# Mutating an antibody Fv against a bacterial peptidase M15A domain

The target, a bacterial peptidase M15A C-terminal domain-containing protein: MKYFKMSEFNCKETGENEMDIHFLRRLDRLRELCKFPFVINSGFRSKKHSVEKVKSMPGTHTMGIAADVKVLNASQRYKLLKHAYAMGFKGIGIAKGFVHVDDRVTESKSWIY

The starting antibody Fv: VH: EVKLEESGGGLVQPGGSMKLSCVASRFEDYDPSLNWVRQSPEKGLEWVAQIRSKYKNYATHYAESVKGRFTISRDDSKSSVYLQMNNLRAEDTGIYYCTGSYVYNWGQGTLVTVSA VL: DIVMTQAAPSVPVTPGESVSISCRSSKSLLRGGVYIGLYWFLQRPGQSPQLLIYRLIFRDSGVPDRFSGSGSGTAFTLRISRVEAEDVGVYYCMQDFQSPYTFGAGTKLELK

Co-folded model of the target and the binder:
Amino acid sequence: MKYFKMSEFNCKETGENEMDIHFLRRLDRLRELCKFPFVINSGFRSKKHSVEKVKSMPGTHTMGIAADVKVLNASQRYKLLKHAYAMGFKGIGIAKGFVHVDDRVTESKSWIY
Amino acid sequence: EVKLEESGGGLVQPGGSMKLSCVASRFEDYDPSLNWVRQSPEKGLEWVAQIRSKYKNYATHYAESVKGRFTISRDDSKSSVYLQMNNLRAEDTGIYYCTGSYVYNWGQGTLVTVSA
Amino acid sequence: DIVMTQAAPSVPVTPGESVSISCRSSKSLLRGGVYIGLYWFLQRPGQSPQLLIYRLIFRDSGVPDRFSGSGSGTAFTLRISRVEAEDVGVYYCMQDFQSPYTFGAGTKLELK
Repeated sequence: MKYFKMSEFNCKETGENEMDIHFLRRLDRLRELCKFPFVINSGFRSKKHSVEKVKSMPGTHTMGIAADVKVLNASQRYKLLKHAYAMGFKGIGIAKGFVHVDDRVTESKSWIY
Repeated sequence: EVKLEESGGGLVQPGGSMKLSCVASRFEDYDPSLNWVRQSPEKGLEWVAQIRSKYKNYATHYAESVKGRFTISRDDSKSSVYLQMNNLRAEDTGIYYCTGSYVYNWGQGTLVTVSA
Repeated sequence: DIVMTQAAPSVPVTPGESVSISCRSSKSLLRGGVYIGLYWFLQRPGQSPQLLIYRLIFRDSGVPDRFSGSGSGTAFTLRISRVEAEDVGVYYCMQDFQSPYTFGAGTKLELK
């Protein structure tokens, strides 16, 4: 990877990391296209993570195919969304301070938090 | 691009031992695993062994058919992975590939022939 | 163990035609409703396997968009539109849903 260290994706509650290398390479490419530094708010999540353990089905973060990328302003949000859609990330979640991207194989979805 | 080159194959008698080596062009800190996969006309492609990175304490996994006879190891300072093969059998004959970045990069393979 | 079945041992094709290669698994590969660890490889004559498609639908870097993957839980298809001479070789599917990781027996793509 050109822009990231693996430790940036560790589960913040357990320290575990089972990130998918192909997802990380796609995220590295996304960062290159966006031309601003990515801060990873969340990468891998253990099934025991407080957010994940209450779900009826494991989320994309538990499979190592998702990341929440911090956005500081409207410009960063726009660039990230533009390139994430163009690259075919199939799960895109939009929050005030971050954007969630994932490589789900099912129907493409966008949502707001 | 990471290049992988296997070596150490050859002819060996049943019950014998052999050590395969694989040298990567560079070490990558985020490589999730290194693997050995073998290919024969009779069984096709067969996953053999895996070793994880230092972030997973170099955990190892083996196909049941080789468990107890084969040992995978790695030396990060030399960008190398090894497969020690003991008590070799005719069914172990095949081309042995080293794979990096899980199954993303494949070497050219080294032939192992187990024959009397 | 999960058995991966490629029923057709070979498929003849004329350059410029489109072709589909099928693969079936003995068990559903769907995980968490959103993840399928199914992979496609091409082995050209005299070469090692190379990755084409990972996680059912994603093309590896440098793989032309005329290659596409699709499928559901137990049935998977690799589609090659406008076949070129360089596409000749053996195509393998592989699963990583559970250990041991297993491959199909291969489907050879041949020019007519």

The site includes helical target residues I21, H22, R26 and M63, along with loop residues E18, D20, I65 and D103 to V105. Antibody residues are marked HC (heavy chain) or LC (light chain), and unmarked residues belong to the target. Numbering runs sequentially along each chain rather than following an antibody scheme.

All structures and binding effects here are model predictions, not experimental findings. Each variant is built on, and compared with, the best design so far, called the current lead.

## Variant 1: HC D31Y

HC D31, in CDR-H1, has no steady contact with the target. True or false: HC D31Y is predicted to strengthen binding.

True, predicted binding improves, and this variant becomes the current lead. The tyrosine makes no steady contact either. Elsewhere, HC Y104 trades R25 for I21, and LC R55 stops packing against D20. These shifts do not clearly explain the gain.

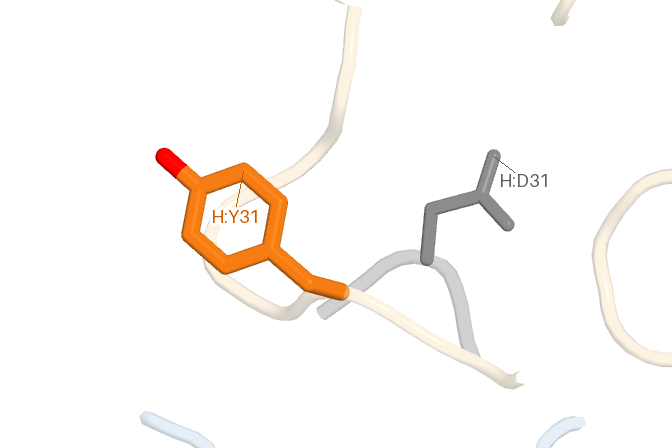
HC D31Y, with the old side chain gray and the new one orange; target residues, blue in close-ups, are too distant to appear here. In every panel, a dashed line is a polar contact in that particular model; only those that persist from model to model count as bonds in the text.

## Variant 2: LC V34I

LC V34, in CDR-L1, packs against M63 and R104 and forms a backbone-to-backbone hydrogen bond with V105. Does LC V34I leave the modelled affinity intact?

No, modelled affinity drops sharply. Isoleucine keeps those contacts and adds G59 and T60, while HC Y104 loses I21. The extra carbon may crowd a space that valine already fills.

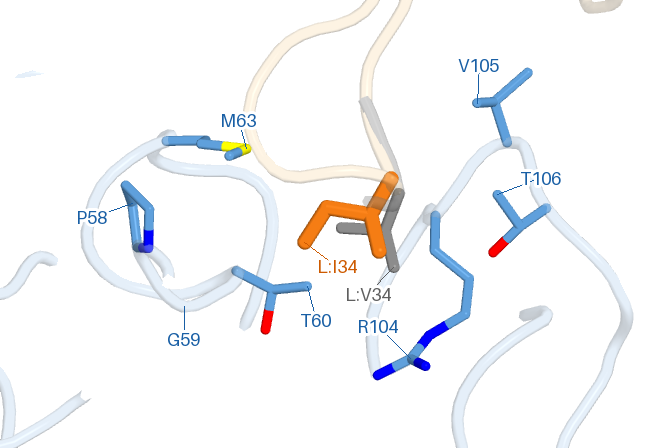
LC V34I with target residues P58 to T60, M63 and R104 to T106.

## Variant 3: LC D60A

LC D60, in CDR-L2, only grazes H22. Could LC D60A cost the binder some of its predicted grip?

No, the predicted grip stays about as before, and the current lead stands. Alanine has no steady target contact, and HC Y104 loses I21. The aspartate probably contributes little from this peripheral spot.

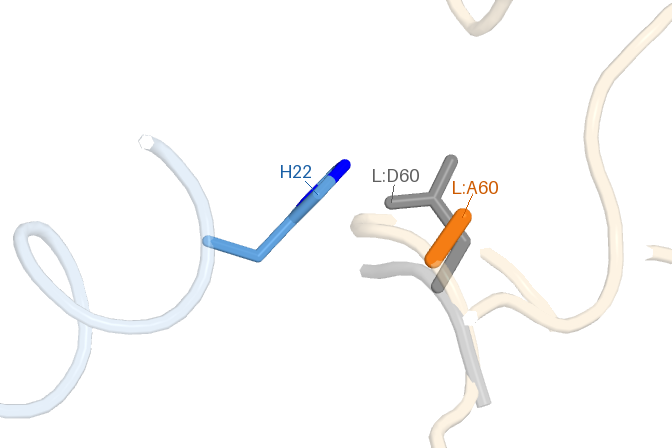
LC D60A beside target residue H22.

## Variant 4: HC Y104W

HC Y104, in CDR-H3, rests against I21 and H22. Is computed binding better after HC Y104W, or not?

Not better; computed binding is about the same, so the tyrosine stays. Tryptophan makes no steady contact, but neighboring HC V103 now packs against I21, which may compensate.

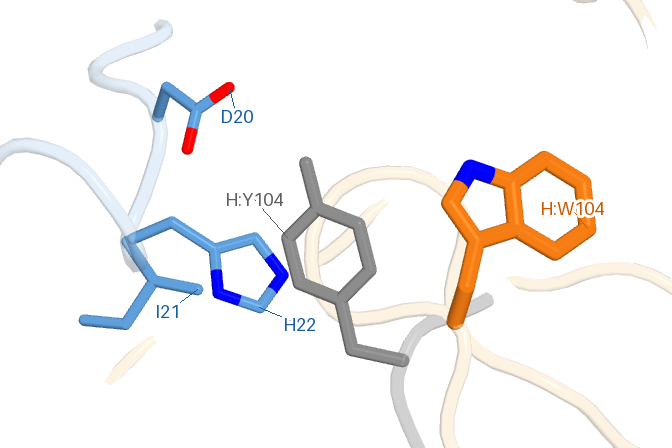
HC Y104W near target residues D20, I21 and H22.

## Variant 5: LC R31M

LC R31, in CDR-L1, lightly brushes M63. What is the expected effect of LC R31M relative to the current lead?

Binding is expected to be impaired. Methionine does pack against M63, but HC Y30 loses its contact with I21. That loss may outweigh the new hydrophobic contact, though the cause is uncertain.

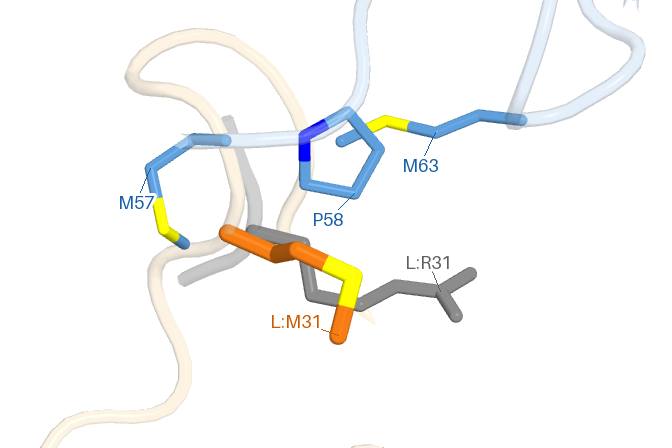
LC R31M with target residues M57, P58 and M63.

## Variant 6: LC Y54W

LC Y54, a framework residue just before CDR-L2, lies against H22. True or false: LC Y54W strengthens binding in the model.

False; modelled binding gets weaker. Tryptophan packs against both H22 and R26 and forms a hydrogen bond with H22. The added contacts do not explain the decline, but the double ring may be too bulky to sit comfortably.

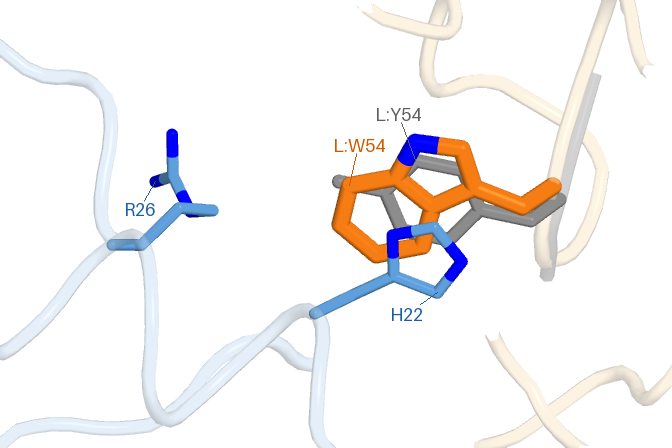
LC Y54W with target residues H22 and R26.

## Variant 7: LC V34Q

LC V34 sits against M63 and R104, with its backbone hydrogen-bonded to that of V105. Does predicted affinity survive LC V34Q intact?

No, predicted affinity falls. Glutamine retains R104 and the backbone bond, reaches T60 and hydrogen-bonds to T106. It loses M63, however, and HC Y104 loses I21. Like isoleucine, it may be too long for this position.

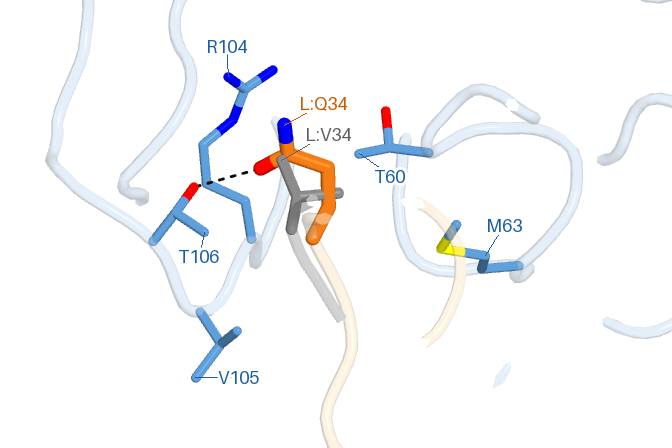
LC V34Q with target residues T60, M63 and R104 to T106.

## Variant 8: LC Y35V

LC Y35, in CDR-L1, packs against the hydrophobic pair M63 and I65. Could LC Y35V loosen the computed grip?

Yes, the computed grip loosens, even though a salt bridge appears between HC E1 and R25. Valine still touches M63 and I65, but probably covers less of them than a broad aromatic ring does.

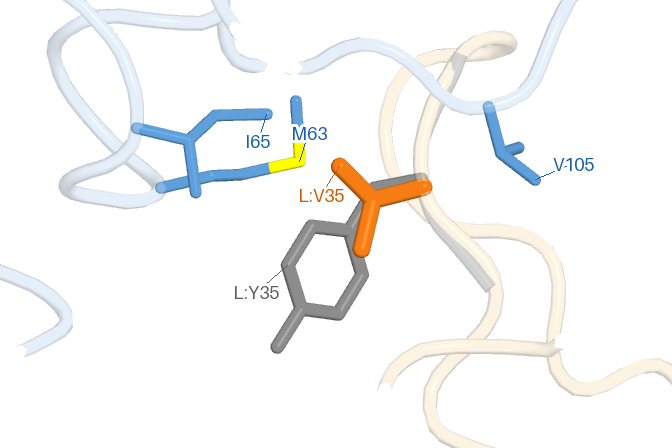
LC Y35V with target residues M63, I65 and V105.

## Variant 9: LC F58M

In the current lead, LC F58 of CDR-L2 packs against D103. Is predicted binding better after LC F58M, or not?

Better, yes: the prediction improves, and this variant becomes the current lead, carrying HC D31Y + LC F58M. Methionine packs against R26 instead of D103, while HC Y104 loses both I21 and H22. A flexible side chain may fit along the arginine's aliphatic stem more easily than a rigid ring.

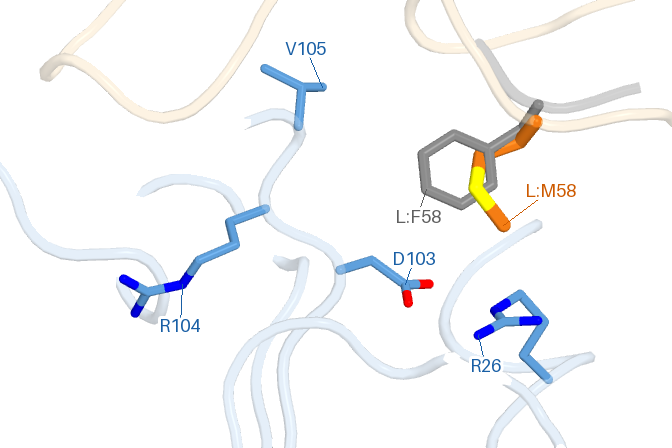
LC F58M with target residues R26 and D103 to V105.

## Variant 10: LC V34I

In the new lead, LC V34 touches T60 as well as M63 and R104, and keeps its backbone bond with V105. What binding outcome is expected for LC V34I in this setting?

Binding is likely impaired relative to the current lead. Isoleucine preserves every contact and adds G59. Its predicted cost in both backgrounds supports the idea that room here is limited.

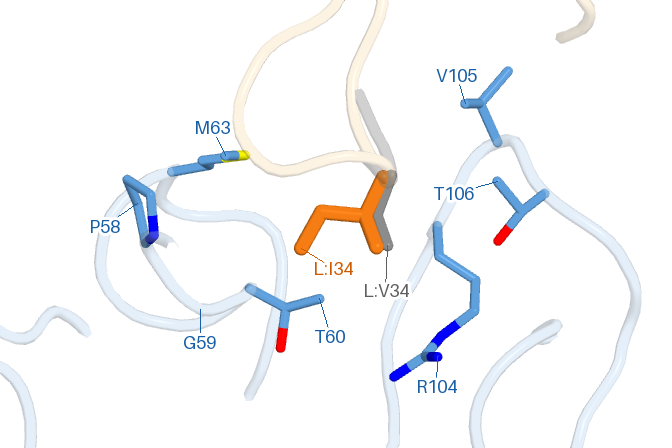
LC V34I among target residues P58 to T60, M63 and R104 to T106.

## Variant 11: LC V34Q

LC V34 again starts against T60, M63 and R104, with the backbone bond to V105. True or false: LC V34Q is predicted to strengthen this lead's binding.

False; predicted binding weakens. Glutamine again gains a hydrogen bond to T106 and gives up M63. LC R31 also loses M63, while HC Y104 regains H22. The polar bond apparently cannot replace valine's compact hydrophobic fit.

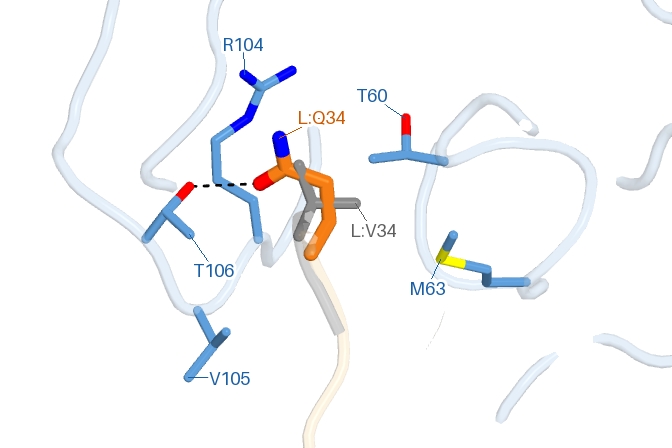
LC V34Q among target residues T60, M63 and R104 to T106.

## Variant 12: LC Y54H

LC Y54 still packs against H22. Does LC Y54H leave the computed affinity intact?

No, computed affinity drops steeply. Histidine also packs against H22, and HC Y104 recovers I21 and H22, so the contacts alone do not account for the result. The small, polar imidazole may be a poor cover for this surface.

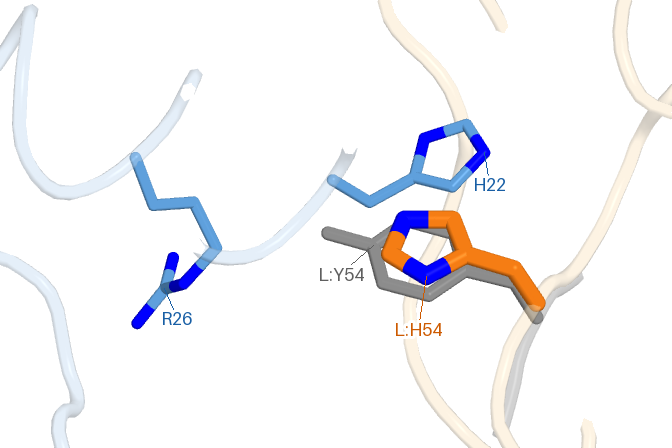
LC Y54H beside target residues H22 and R26.

## Variant 13: LC Y54L

The target partner of LC Y54 remains H22. Could LC Y54L cost the binder some of its modelled grip?

No, the modelled grip is essentially unchanged, and the current lead keeps its tyrosine. Leucine packs against H22 too. Taken with tryptophan and histidine, this suggests that moderate size and hydrophobic surface matter more here than aromaticity.

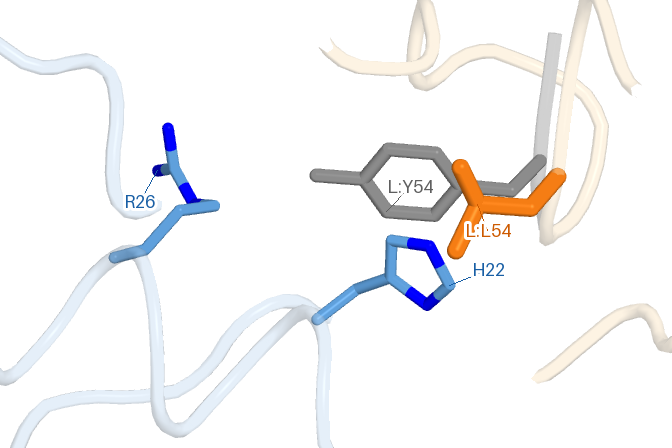
LC Y54L beside target residues H22 and R26.

## Variant 14: LC R55K

LC R55, in CDR-L2, forms salt bridges with D20 and D103 and packs against I65. Is predicted binding better after LC R55K, or not?

It is predicted to be far worse. Lysine keeps the bridge to D20 but loses D103 and I65. The charge is the same, so the likely difference is shape: arginine's broad guanidinium group can span two carboxylates, while lysine's shorter chain and single amine engage only one here.

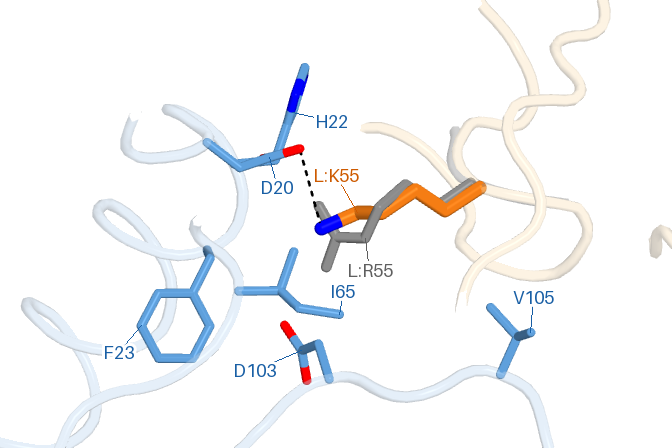
LC R55K with target residues D20, H22, F23, I65, D103 and V105.

## The best design

The best design overall is variant 9, HC D31Y + LC F58M. It is predicted to bind far better than the starting Fv, with moderate confidence in the modelled interface.

Its sequence: VH: EVKLEESGGGLVQPGGSMKLSCVASRFEDYYPSLNWVRQSPEKGLEWVAQIRSKYKNYATHYAESVKGRFTISRDDSKSSVYLQMNNLRAEDTGIYYCTGSYVYNWGQGTLVTVSA VL: DIVMTQAAPSVPVTPGESVSISCRSSKSLLRGGVYIGLYWFLQRPGQSPQLLIYRLIMRDSGVPDRFSGSGSGTAFTLRISRVEAEDVGVYYCMQDFQSPYTFGAGTKLELK

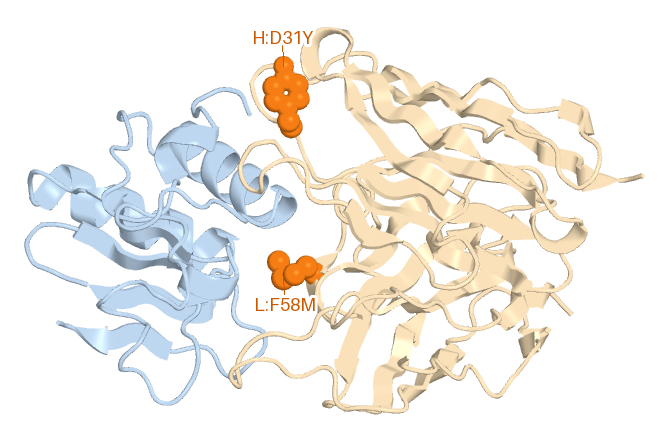
The final complex, with the target pale blue, the binder pale orange and the mutated side chains as orange spheres.

## What this target wants from a binder

The predictions favor an interface anchored by the light chain. LC R55 supplies an arginine that bridges D20 and D103. Compact LC V34 fits against T60, M63 and R104 while its backbone pairs with V105, and the ring of LC Y35 covers M63 and I65. Tyrosine or leucine suits LC position 54 against H22, and methionine is favored over phenylalanine at LC position 58, beside R26.

The models also prefer tyrosine to aspartate at HC position 31 and arginine to methionine at LC position 31, for less clear reasons. LC D60 and HC Y104 each tolerate the one replacement tried. Other contacts are modelled but not probed by mutation: HC R52 and HC K56 pair with E18 and E16, HC Y30 and HC Y55 pack around M6, and LC I36 and LC I57 meet V105.

The predictions argue against enlarging LC V34, shrinking LC Y35 to valine, replacing LC Y54 with tryptophan or histidine, and treating lysine as a substitute for LC R55. Above all, they favor side chains that fit their space over those that merely add contacts.